Designing an antibody against a HicB-like antitoxin

The target is a HicB-like antitoxin domain-containing protein from Cyanophyceae, the cyanobacteria; the sequence may cover only one domain.

Target sequence: MKTFTAIIERDSQTNLYVGYVPGFPGAHSQGETLDELQQNLREVIEMLLEDTEPIFETEFIGTQQIILHSA

The site includes a helical stretch from Asn40 to Asp51, where acidic Glu43, Glu46, Glu50 and Asp51 accompany hydrophobic Val44, Met47 and Leu48. Strands contribute Val18 and His28 to Gln30, and loops contribute Gly23 to Gly26 and Thr52 to Ile55.

The binder is an antibody Fv. Its heavy and light chain residues carry the prefixes H: and L: and are numbered sequentially along each chain; target residues have no prefix.

Starting design: VH: EVKLEESGGGLVQPGGSMKLSCAASGFSVSNAWMDWVRQSPEKGLEWVAEIKTKKGEIATNYAESVKGRFTISRDDSRSVVYLQMNNLKPEDTGIYYCTGSTFTYWGQGTTLTVSS VL: DIVLTQSPASLAVSLGQRATISCRASESVKRSKFTRLNWFQQKAGQPPKFLIYAASKRQSGVPARFSGSGSGTDFSLIIHPVEEDDTAVYFCQQTKSTPITFGGGTKLEIK

The predicted pose of the binder on its target:
């Protein structure tokens, strides 16, 4: 079993969900729902792994918001 | 933002050599399937070579028309893909595109002309 | 080598109408469970732009008026409704096996 961490965003112009796997070029997709996006990403990743195998030199730990305040 | 920029094209005589470069930004070339594709009026789009990582090793493949003459390589630390072209022939003339992430991103191309 | 044959070589379509571009492969382009047939758009003076992967899936940012269909060896790119910005040459491509090959292209003009 292999797991991949995807970053998911919502495009405010199209209202589509978009997702990509950091460090894995080509591992991106979109969907109208989160379930659709997850299925599309799974399919794209499966296709990519038939032809290439990424090497991740860093470990994903999490996300953190950094808030800047200005005058 | 992913960007690919080719350089190194120009005019060369038959039998000559040329090295193309493709500078990539916004992603890792070591984890990407990278290709060179050329285009001419006579042959249209023609795949030339690929470089990728498979089972922890660099894997390359070439079109039959360029095997033994062309070598694709990459410098992961500089994020550059190269195409060394030797023993050039008039039929190698065309626009050479660098493309990456399974043909998702394309550069603007660099023109190679092989003519006496 | 897998040969991709596109038809027609060119077509002219009225604004708002439907354009259909065919691509026939000399053998199946399916590897594992995925059909490795892609479509690209190329406007004059520009590199190709990725439109469709896996025969029918739209690349990110591609409008819904572009759709792909087909299986086995027979594939179609459908543009409906056609807009003026769609003037371009369209190419199919297979990535099932090396050498990677492209169709000869279909020129679409808006009349």
């Amino acid at each position: 079993m292999k797991t991949f961490t995807a970053i998911i965003e919502r495009d405010s112009q199209t209202n589509l969900y978009v997702g990509y796997v950091p460090g894995f070029p080509g591992a991106h997709s979109q969907g109208e729902t989160l379930d659709e996006l997850q299925q599309n990403l799974r399919e794209v990743i499966e296709m990519l792994l038939e032809d290439t195998e990424p090497i991740f030199e860093t470990e994903f730990i999490g996300t953190q918001q950094i808030i800047l305040h200005s005058a | 933002e992913v960007k690919l920029e080719e350089s190194g094209g120009g005019l060369v005589q038959p039998g000559g050599s040329m090295k193309l470069s493709c500078a990539a930004s916004g992603f890792s070339v070591s984890n990407a399937w990278m290709d060179w594709v050329r285009q001419s009026p006579e042959k249209g789009l023609e795949w030339v070579a690929e470089i990728k990582t498979k089972k922890g090793e660099i894997a390359t493949n070439y079109a039959e028309s360029v095997k033994g003459r062309f070598t694709i390589s990459r410098d992961d630390s500089r994020s550059v893909v190269y195409l060394q072209m030797n023993n050039l022939k008039p039929e190698d003339t065309g626009i050479y595109y660098c493309t990456g992430s399974t043909f998702t991103y394309w550069g603007q191309g660099t023109t190679l002309t092989v003519s006496s | 080598d897998i040969v991709l044959t596109q038809s027609p070589a060119s077509l002219a379509v009225s604004l708002g109408q439907r354009a259909t571009i065919s691509c026939r492969a000399s053998e199946s382009v399916k590897r594992s469970k995925f059909t490795r047939l892609n479509w690209f758009q190329q406007k004059a003076g520009q590199p190709p732009k990725f439109l469709i992967y896996a025969a029918s899936k739209r690349q990110s940012g591609v409008p819904a008026r572009f759709s792909g269909s087909g299986s086995g060896t027979d594939f179609s790119l459908i543009i409906h409704p056609v807009e003026e910005d769609d003037t371009a040459v369209y190419f199919c491509q297979q990535t099932k096996s090396t050498p990677i090959t492209f169709g000869g292209g279909t020129k679409l003009e808006i009349k």

Every structure and every effect on binding described here comes from computation, not experiment. Each candidate is made from, and compared with, the parent sequence, meaning the best design so far.

1. What does L:Phe34 to Arg do? This CDR-L1 ring lies against Glu43, Glu46 and Met47 on the target helix. The modelled interface deteriorates sharply, and the candidate cannot be placed reliably. Arginine might seem suited to the glutamates, but the position probably needs a flat, nonpolar surface to cover Met47.

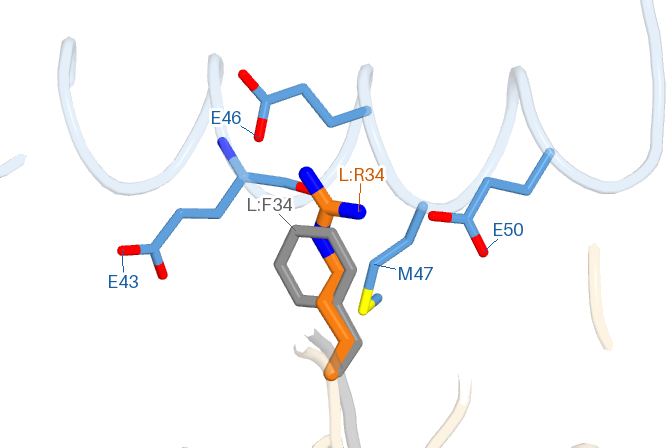
L:Phe34 to Arg, laid onto the parent's pose near Glu43, Glu46, Met47 and Glu50, with the old side chain gray, the new one orange and target residues blue. In every panel, a dashed line is a polar contact in that particular model; a bond that most other predictions lack is treated as absent in the text.

2. How do L:Arg31 to Gly and L:Ser60 to Gly fare together? The arginine, in CDR-L1, forms salt bridges with Glu50 and Asp51, while the CDR-L2 serine only grazes Gln30. The candidate is a poorer predicted binder, with an uncertain pose. Losing the positive charge is the likelier cause, although either glycine could also loosen its loop.

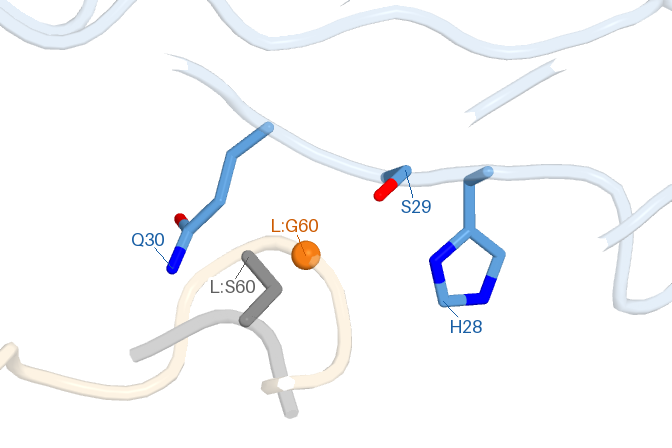
L:Ser60 to Gly, with His28, Ser29 and Gln30.

3. What follows from H:Ala32 to Lys with H:Lys52 to His? The CDR-H1 alanine rests on Pro25, and the CDR-H2 lysine lies against Asp51. The pair is predicted to be deleterious and yields no dependable model of the complex. Lysine may crowd Pro25, and the shorter, mostly uncharged histidine may suit Asp51 less well.

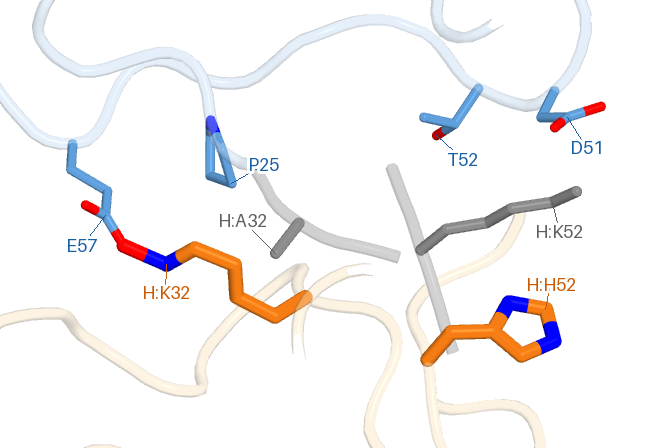
H:Ala32 to Lys and H:Lys52 to His, with Pro25, Asp51, Thr52 and Glu57.

4. What about L:Arg31 to Gln with L:Tyr53 to Ser? The arginine pairs with Glu50 and Asp51; the tyrosine, a framework residue, hydrogen-bonds to Ser29 and packs against Val44 and Met47. The modelled interface deteriorates, leaving the binding geometry unresolved. Glutamine lacks the charge and serine lacks the ring and its reach, so either could be responsible.

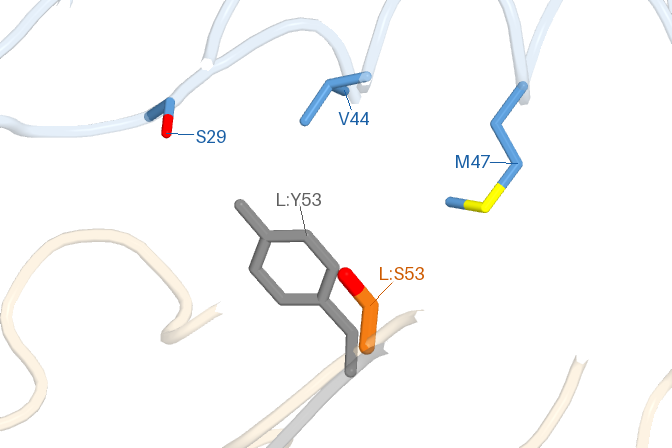
L:Tyr53 to Ser, with Ser29, Val44 and Met47.

5. How does the design respond to H:Ser28 to Gly? This CDR-H1 serine just brushes Pro25. The mutation is predicted to be neutral, and the parent sequence stays. Glycine makes the same marginal contact, which suggests that the hydroxyl contributes little.

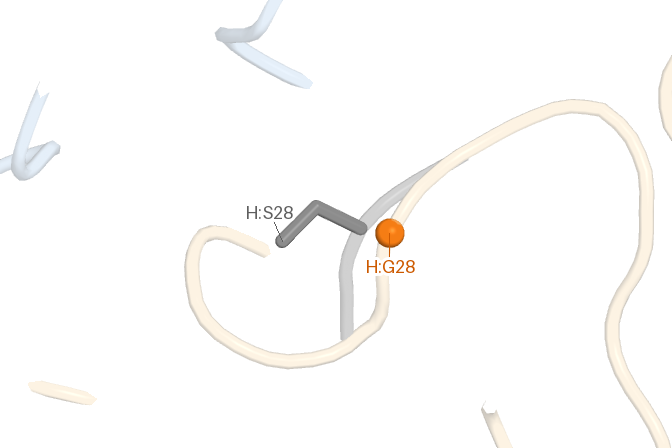
H:Ser28 to Gly, with no target residue near enough to be drawn.

6. What happens with L:Arg36 to Leu and L:Tyr53 to Phe? The CDR-L1 arginine forms salt bridges with Glu50 and Asp51, and the tyrosine joins Ser29 to the hydrophobic patch of Val44 and Met47. This is a much poorer predicted binder, with no trustworthy pose. Both mutations remove a polar group that has a partner on the target, a plausible cost that cannot be apportioned between them.

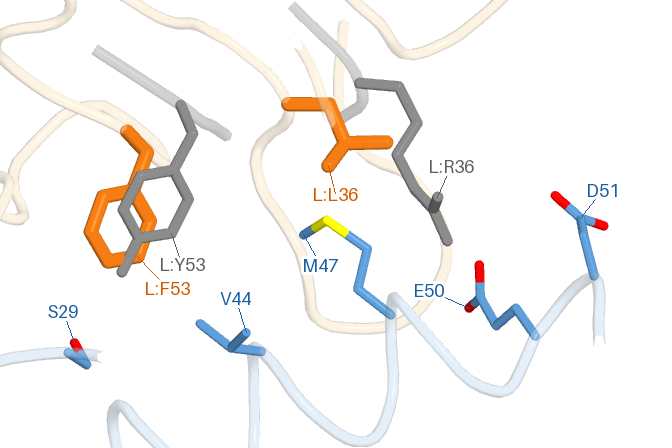
L:Tyr53 to Phe and L:Arg36 to Leu, with Ser29, Val44, Met47, Glu50 and Asp51.

7. What is the effect of H:Ser28 to Ala with H:Gly56 to Arg? The serine skims Pro25, and the CDR-H2 glycine has no lasting target contact. The modelled interface is about as good as before, so neither is kept. Alanine packs against Gly23 and Pro25, and arginine hydrogen-bonds to the Asp51 backbone. These and other gains may be offset as H:Thr53 loses its backbone bond to Glu53 and H:Thr102 leaves Leu48.

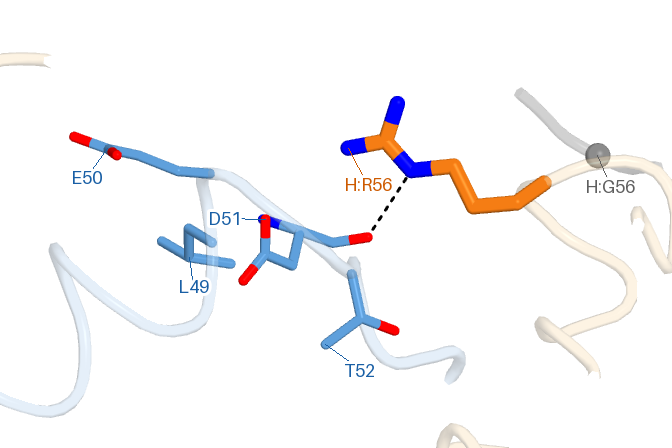
H:Gly56 to Arg, with the old binder laid onto the new pose, near Leu49, Glu50, Asp51 and Thr52.

8. What comes of H:Thr104 to Asp with L:Ser60 to Thr? The CDR-H3 threonine barely reaches His28, and the serine barely reaches Gln30. The modelled interface improves, and this candidate becomes the parent sequence. H:Asp104 hydrogen-bonds to His28 and packs against it. L:Thr60 bonds to His28 and the Ser29 backbone and packs against Val18, plausibly through its added methyl. H:Ser101 also gains bonds to the Pro25 and Gly26 backbone. Closer engagement of the strands probably explains the gain, though neither mutation is tested alone.

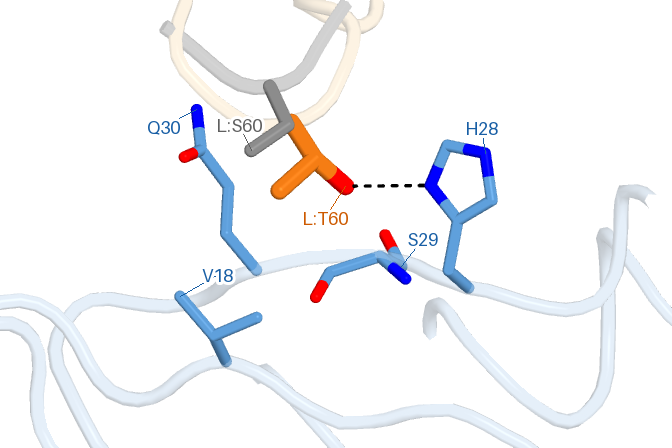
L:Ser60 to Thr, with Val18, His28, Ser29 and Gln30.

9. What does H:Ser28 to Thr change? The serine still has only a glancing contact with Pro25. Predicted binding is essentially unchanged, and the mutation is not carried forward. Threonine merely grazes Gly23 and Pro25, consistent with a peripheral position that tolerates various small residues.

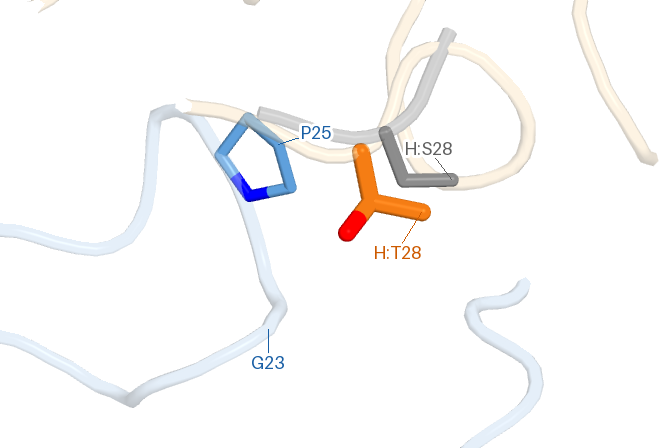
H:Ser28 to Thr, with Gly23 and Pro25.

10. How do H:Asn31 to Trp and L:Thr60 to Phe perform? The CDR-H1 asparagine hydrogen-bonds to the backbone of Gly23 and Ile55 and packs against Pro25, Pro54 and Ile55; the threonine engages Val18, His28 and Ser29. Together the mutations are predicted to be deleterious. Tryptophan spreads across both target loops and makes a backbone bond to Thr52, but lacks the asparagine's bonds. Phenylalanine keeps only the Val18 contact, and L:Arg31 parts from Glu50. Added packing apparently fails to repay the lost polar contacts.

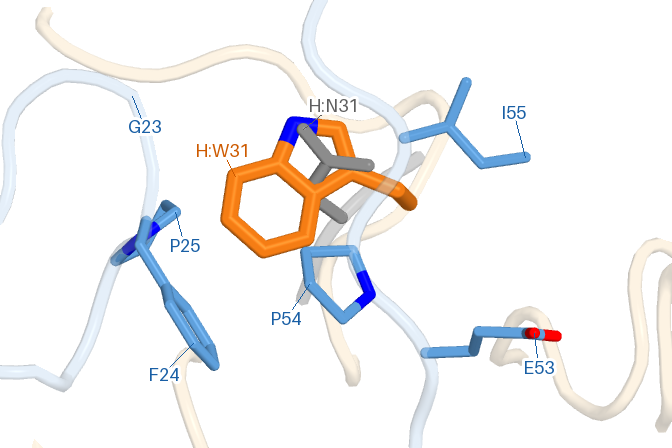
H:Asn31 to Trp, with Gly23, Phe24, Pro25, Glu53, Pro54 and Ile55.

11. Where does H:Thr102 to Val lead? This CDR-H3 threonine sits against Leu48. The predicted effect is neutral, so the parent sequence stands. Valine has nearly the same shape and keeps the contact, suggesting that the hydroxyl is dispensable. Elsewhere, H:Ser101 loses its bonds to the target backbone while H:Lys52 and H:Thr53 gain bonds to Asp51 and Thr52.

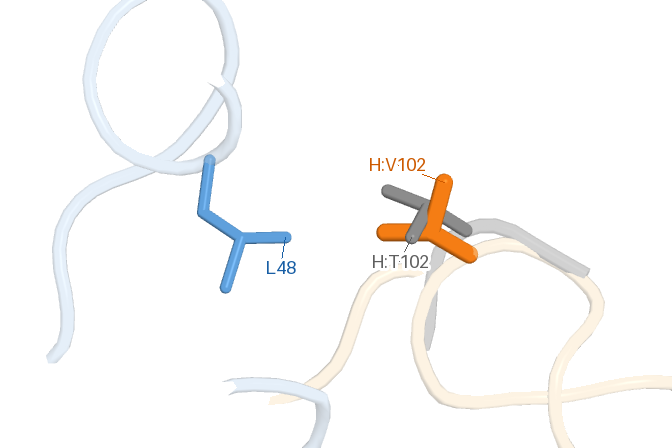
H:Thr102 to Val, with Leu48.

12. What happens when L:Arg36 to Thr is made alone? The arginine lies against Met47 and forms salt bridges with Glu50 and Asp51. The result is a poorer predicted binder. Threonine makes no persistent target contact, and H:Ser101 also loses its hydrogen bonds. This position seems to need reach and positive charge, which leucine also fails to supply in candidate 6.

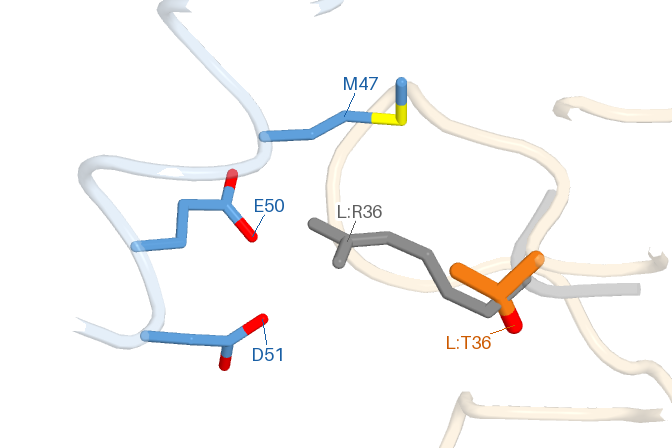
L:Arg36 to Thr, with Met47, Glu50 and Asp51.

13. What about H:Ser101 to Asn with L:Arg58 to Leu? The CDR-H3 serine packs against Pro25 and hydrogen-bonds to the backbone of Pro25 and Gly26; the CDR-L2 arginine hardly touches Gln30. The modelled interface deteriorates. Asparagine keeps the packing without the bonds, leucine remains marginal, and neighbouring L:Lys57 loses its bond to Asn40. Asparagine may be too bulky here, or leucine may disturb CDR-L2.

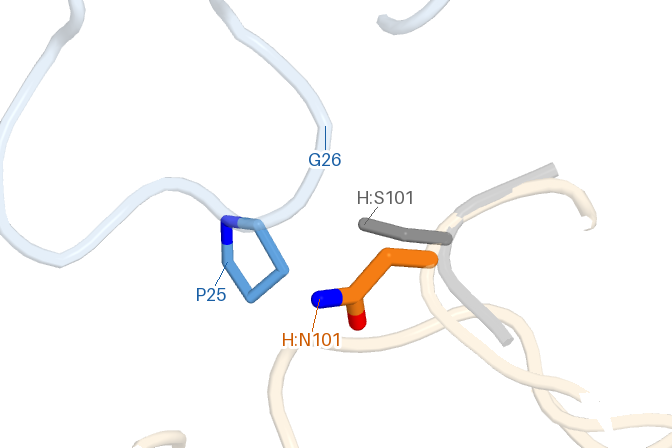
H:Ser101 to Asn, with Pro25 and Gly26.

14. How does H:Ser101 to Ala compare? It replaces the same serine, which rests on Pro25 and bonds to the Pro25 and Gly26 backbone. The mutation is predicted to be beneficial and joins the parent sequence. Alanine retains only the Pro25 packing, so the contacts alone do not explain the gain. A small nonpolar group may fit the proline ring without the cost of burying a hydroxyl. The lost serine bonds are therefore a doubtful explanation for candidates 12 and 13.

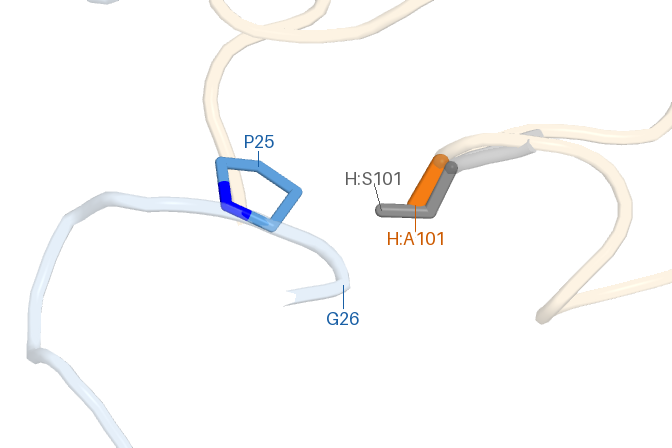
H:Ser101 to Ala, with Pro25 and Gly26.

15. What results from H:Phe27 to Asp with L:Tyr53 to Phe? The CDR-H1 phenylalanine packs against Pro25, and the tyrosine contacts Ser29, Val44 and Met47. The modelled interface deteriorates severely. Aspartate makes no stable contact, and L:Phe53 keeps the packing but cannot bond to Ser29. The salt bridges from H:Lys52 to Asp51 and L:Arg31 to Glu50 also go. A charge probably suits the nonpolar Pro25 patch badly, though the missing hydroxyl may share the blame.

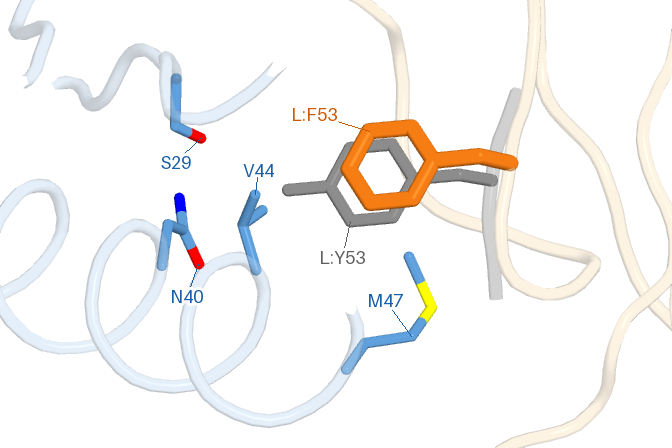
L:Tyr53 to Phe, with Ser29, Asn40, Val44 and Met47.

16. How does L:Tyr53 to Phe fare alongside L:Gln59 to Tyr? The original tyrosine bonds to Ser29 and covers Val44 and Met47, while the CDR-L2 glutamine bonds to Gln30 through its own backbone. This candidate is a poorer predicted binder. L:Tyr59 packs against His28 and hydrogen-bonds to it, but the Gln30 and Ser29 bonds disappear, as does that from L:Lys57 to Asn40. Every candidate lacking L:Tyr53 falls behind, which hints that its hydroxyl matters, although each has a second mutation.

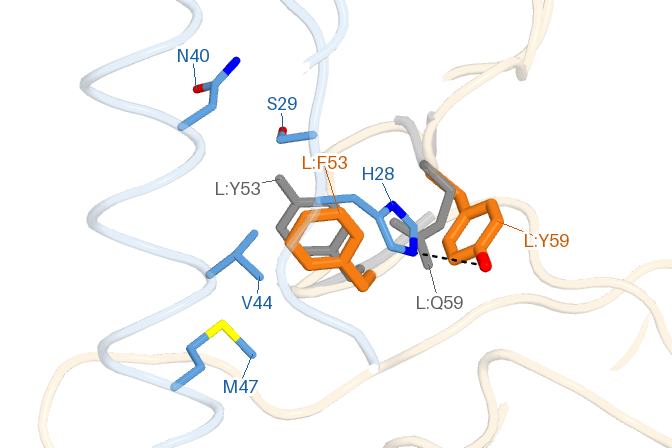
L:Tyr53 to Phe and L:Gln59 to Tyr, with His28, Ser29, Asn40, Val44 and Met47.

17. What do H:Ser28 to Thr and H:Trp33 to Arg do together? The serine grazes Pro25, and the CDR-H1 tryptophan lies against Asp51. The candidate is a better predicted binder and becomes the parent sequence. Threonine stays marginal, while arginine keeps the Asp51 packing and adds a salt bridge. Some contacts lapse, including that of L:Arg31 with Asp51. Since the threonine alone is neutral in an earlier parent, the arginine's charge is the probable source of the gain.

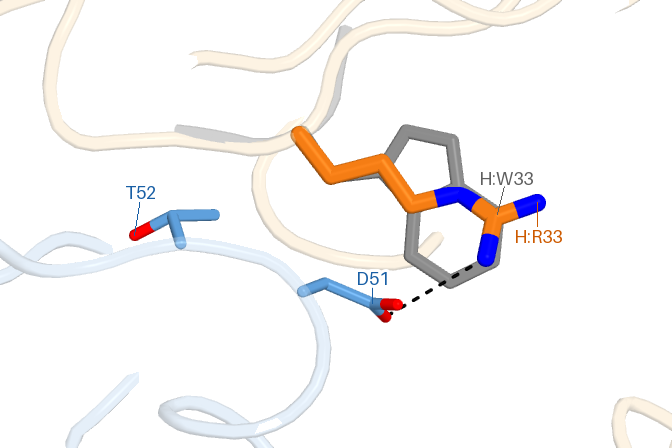
H:Trp33 to Arg, with Asp51 and Thr52.

Candidate 17 is the best design overall, a far better predicted binder than the start, with a confidently modelled interface. It carries H:Ser28 to Thr, H:Trp33 to Arg, H:Ser101 to Ala, H:Thr104 to Asp and L:Ser60 to Thr.

Final design: VH: EVKLEESGGGLVQPGGSMKLSCAASGFTVSNARMDWVRQSPEKGLEWVAEIKTKKGEIATNYAESVKGRFTISRDDSRSVVYLQMNNLKPEDTGIYYCTGATFDYWGQGTTLTVSS VL: DIVLTQSPASLAVSLGQRATISCRASESVKRSKFTRLNWFQQKAGQPPKFLIYAASKRQTGVPARFSGSGSGTDFSLIIHPVEEDDTAVYFCQQTKSTPITFGGGTKLEIK

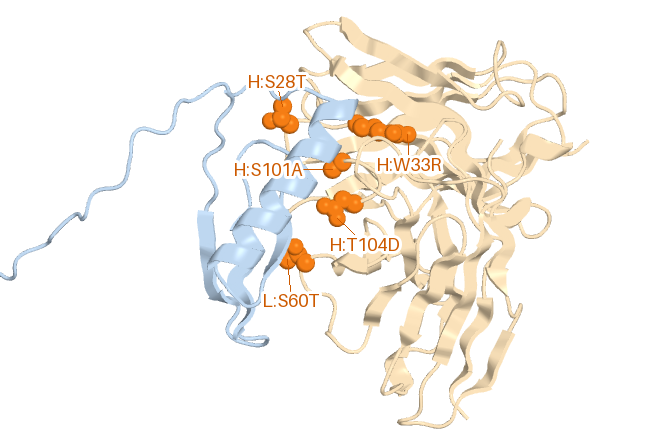
The whole final complex, with the target pale blue, the binder pale orange and side chains that differ from the start as orange spheres.

Along the acidic helix, the predictions favor long, positive side chains: H:Arg33 and H:Lys52 at Asp51, L:Arg31 and L:Arg36 at Glu50, L:Lys33 at Glu46 and L:Lys57 at Glu43. Around Met47 they favor aromatic rings, with L:Phe34 on the helix and L:Tyr53 also reaching Val44 and Ser29.

At Pro25 they favor nonpolar packing from H:Phe27 and from the small H:Ala32 and H:Ala101, with H:Asn31 nearby bonding to the loop backbones. At His28 and Ser29 they favor compact polar residues, H:Asp104 and L:Thr60. H:Thr28 and H:Thr102 appear to tolerate conservative replacement.

The predictions argue against removing the CDR-L1 arginines or replacing L:Phe34 with arginine. With less certainty, because the mutations come in pairs, they also disfavor charges against Pro25, loss of the L:Tyr53 hydroxyl, and large rings in place of H:Asn31 or L:Thr60.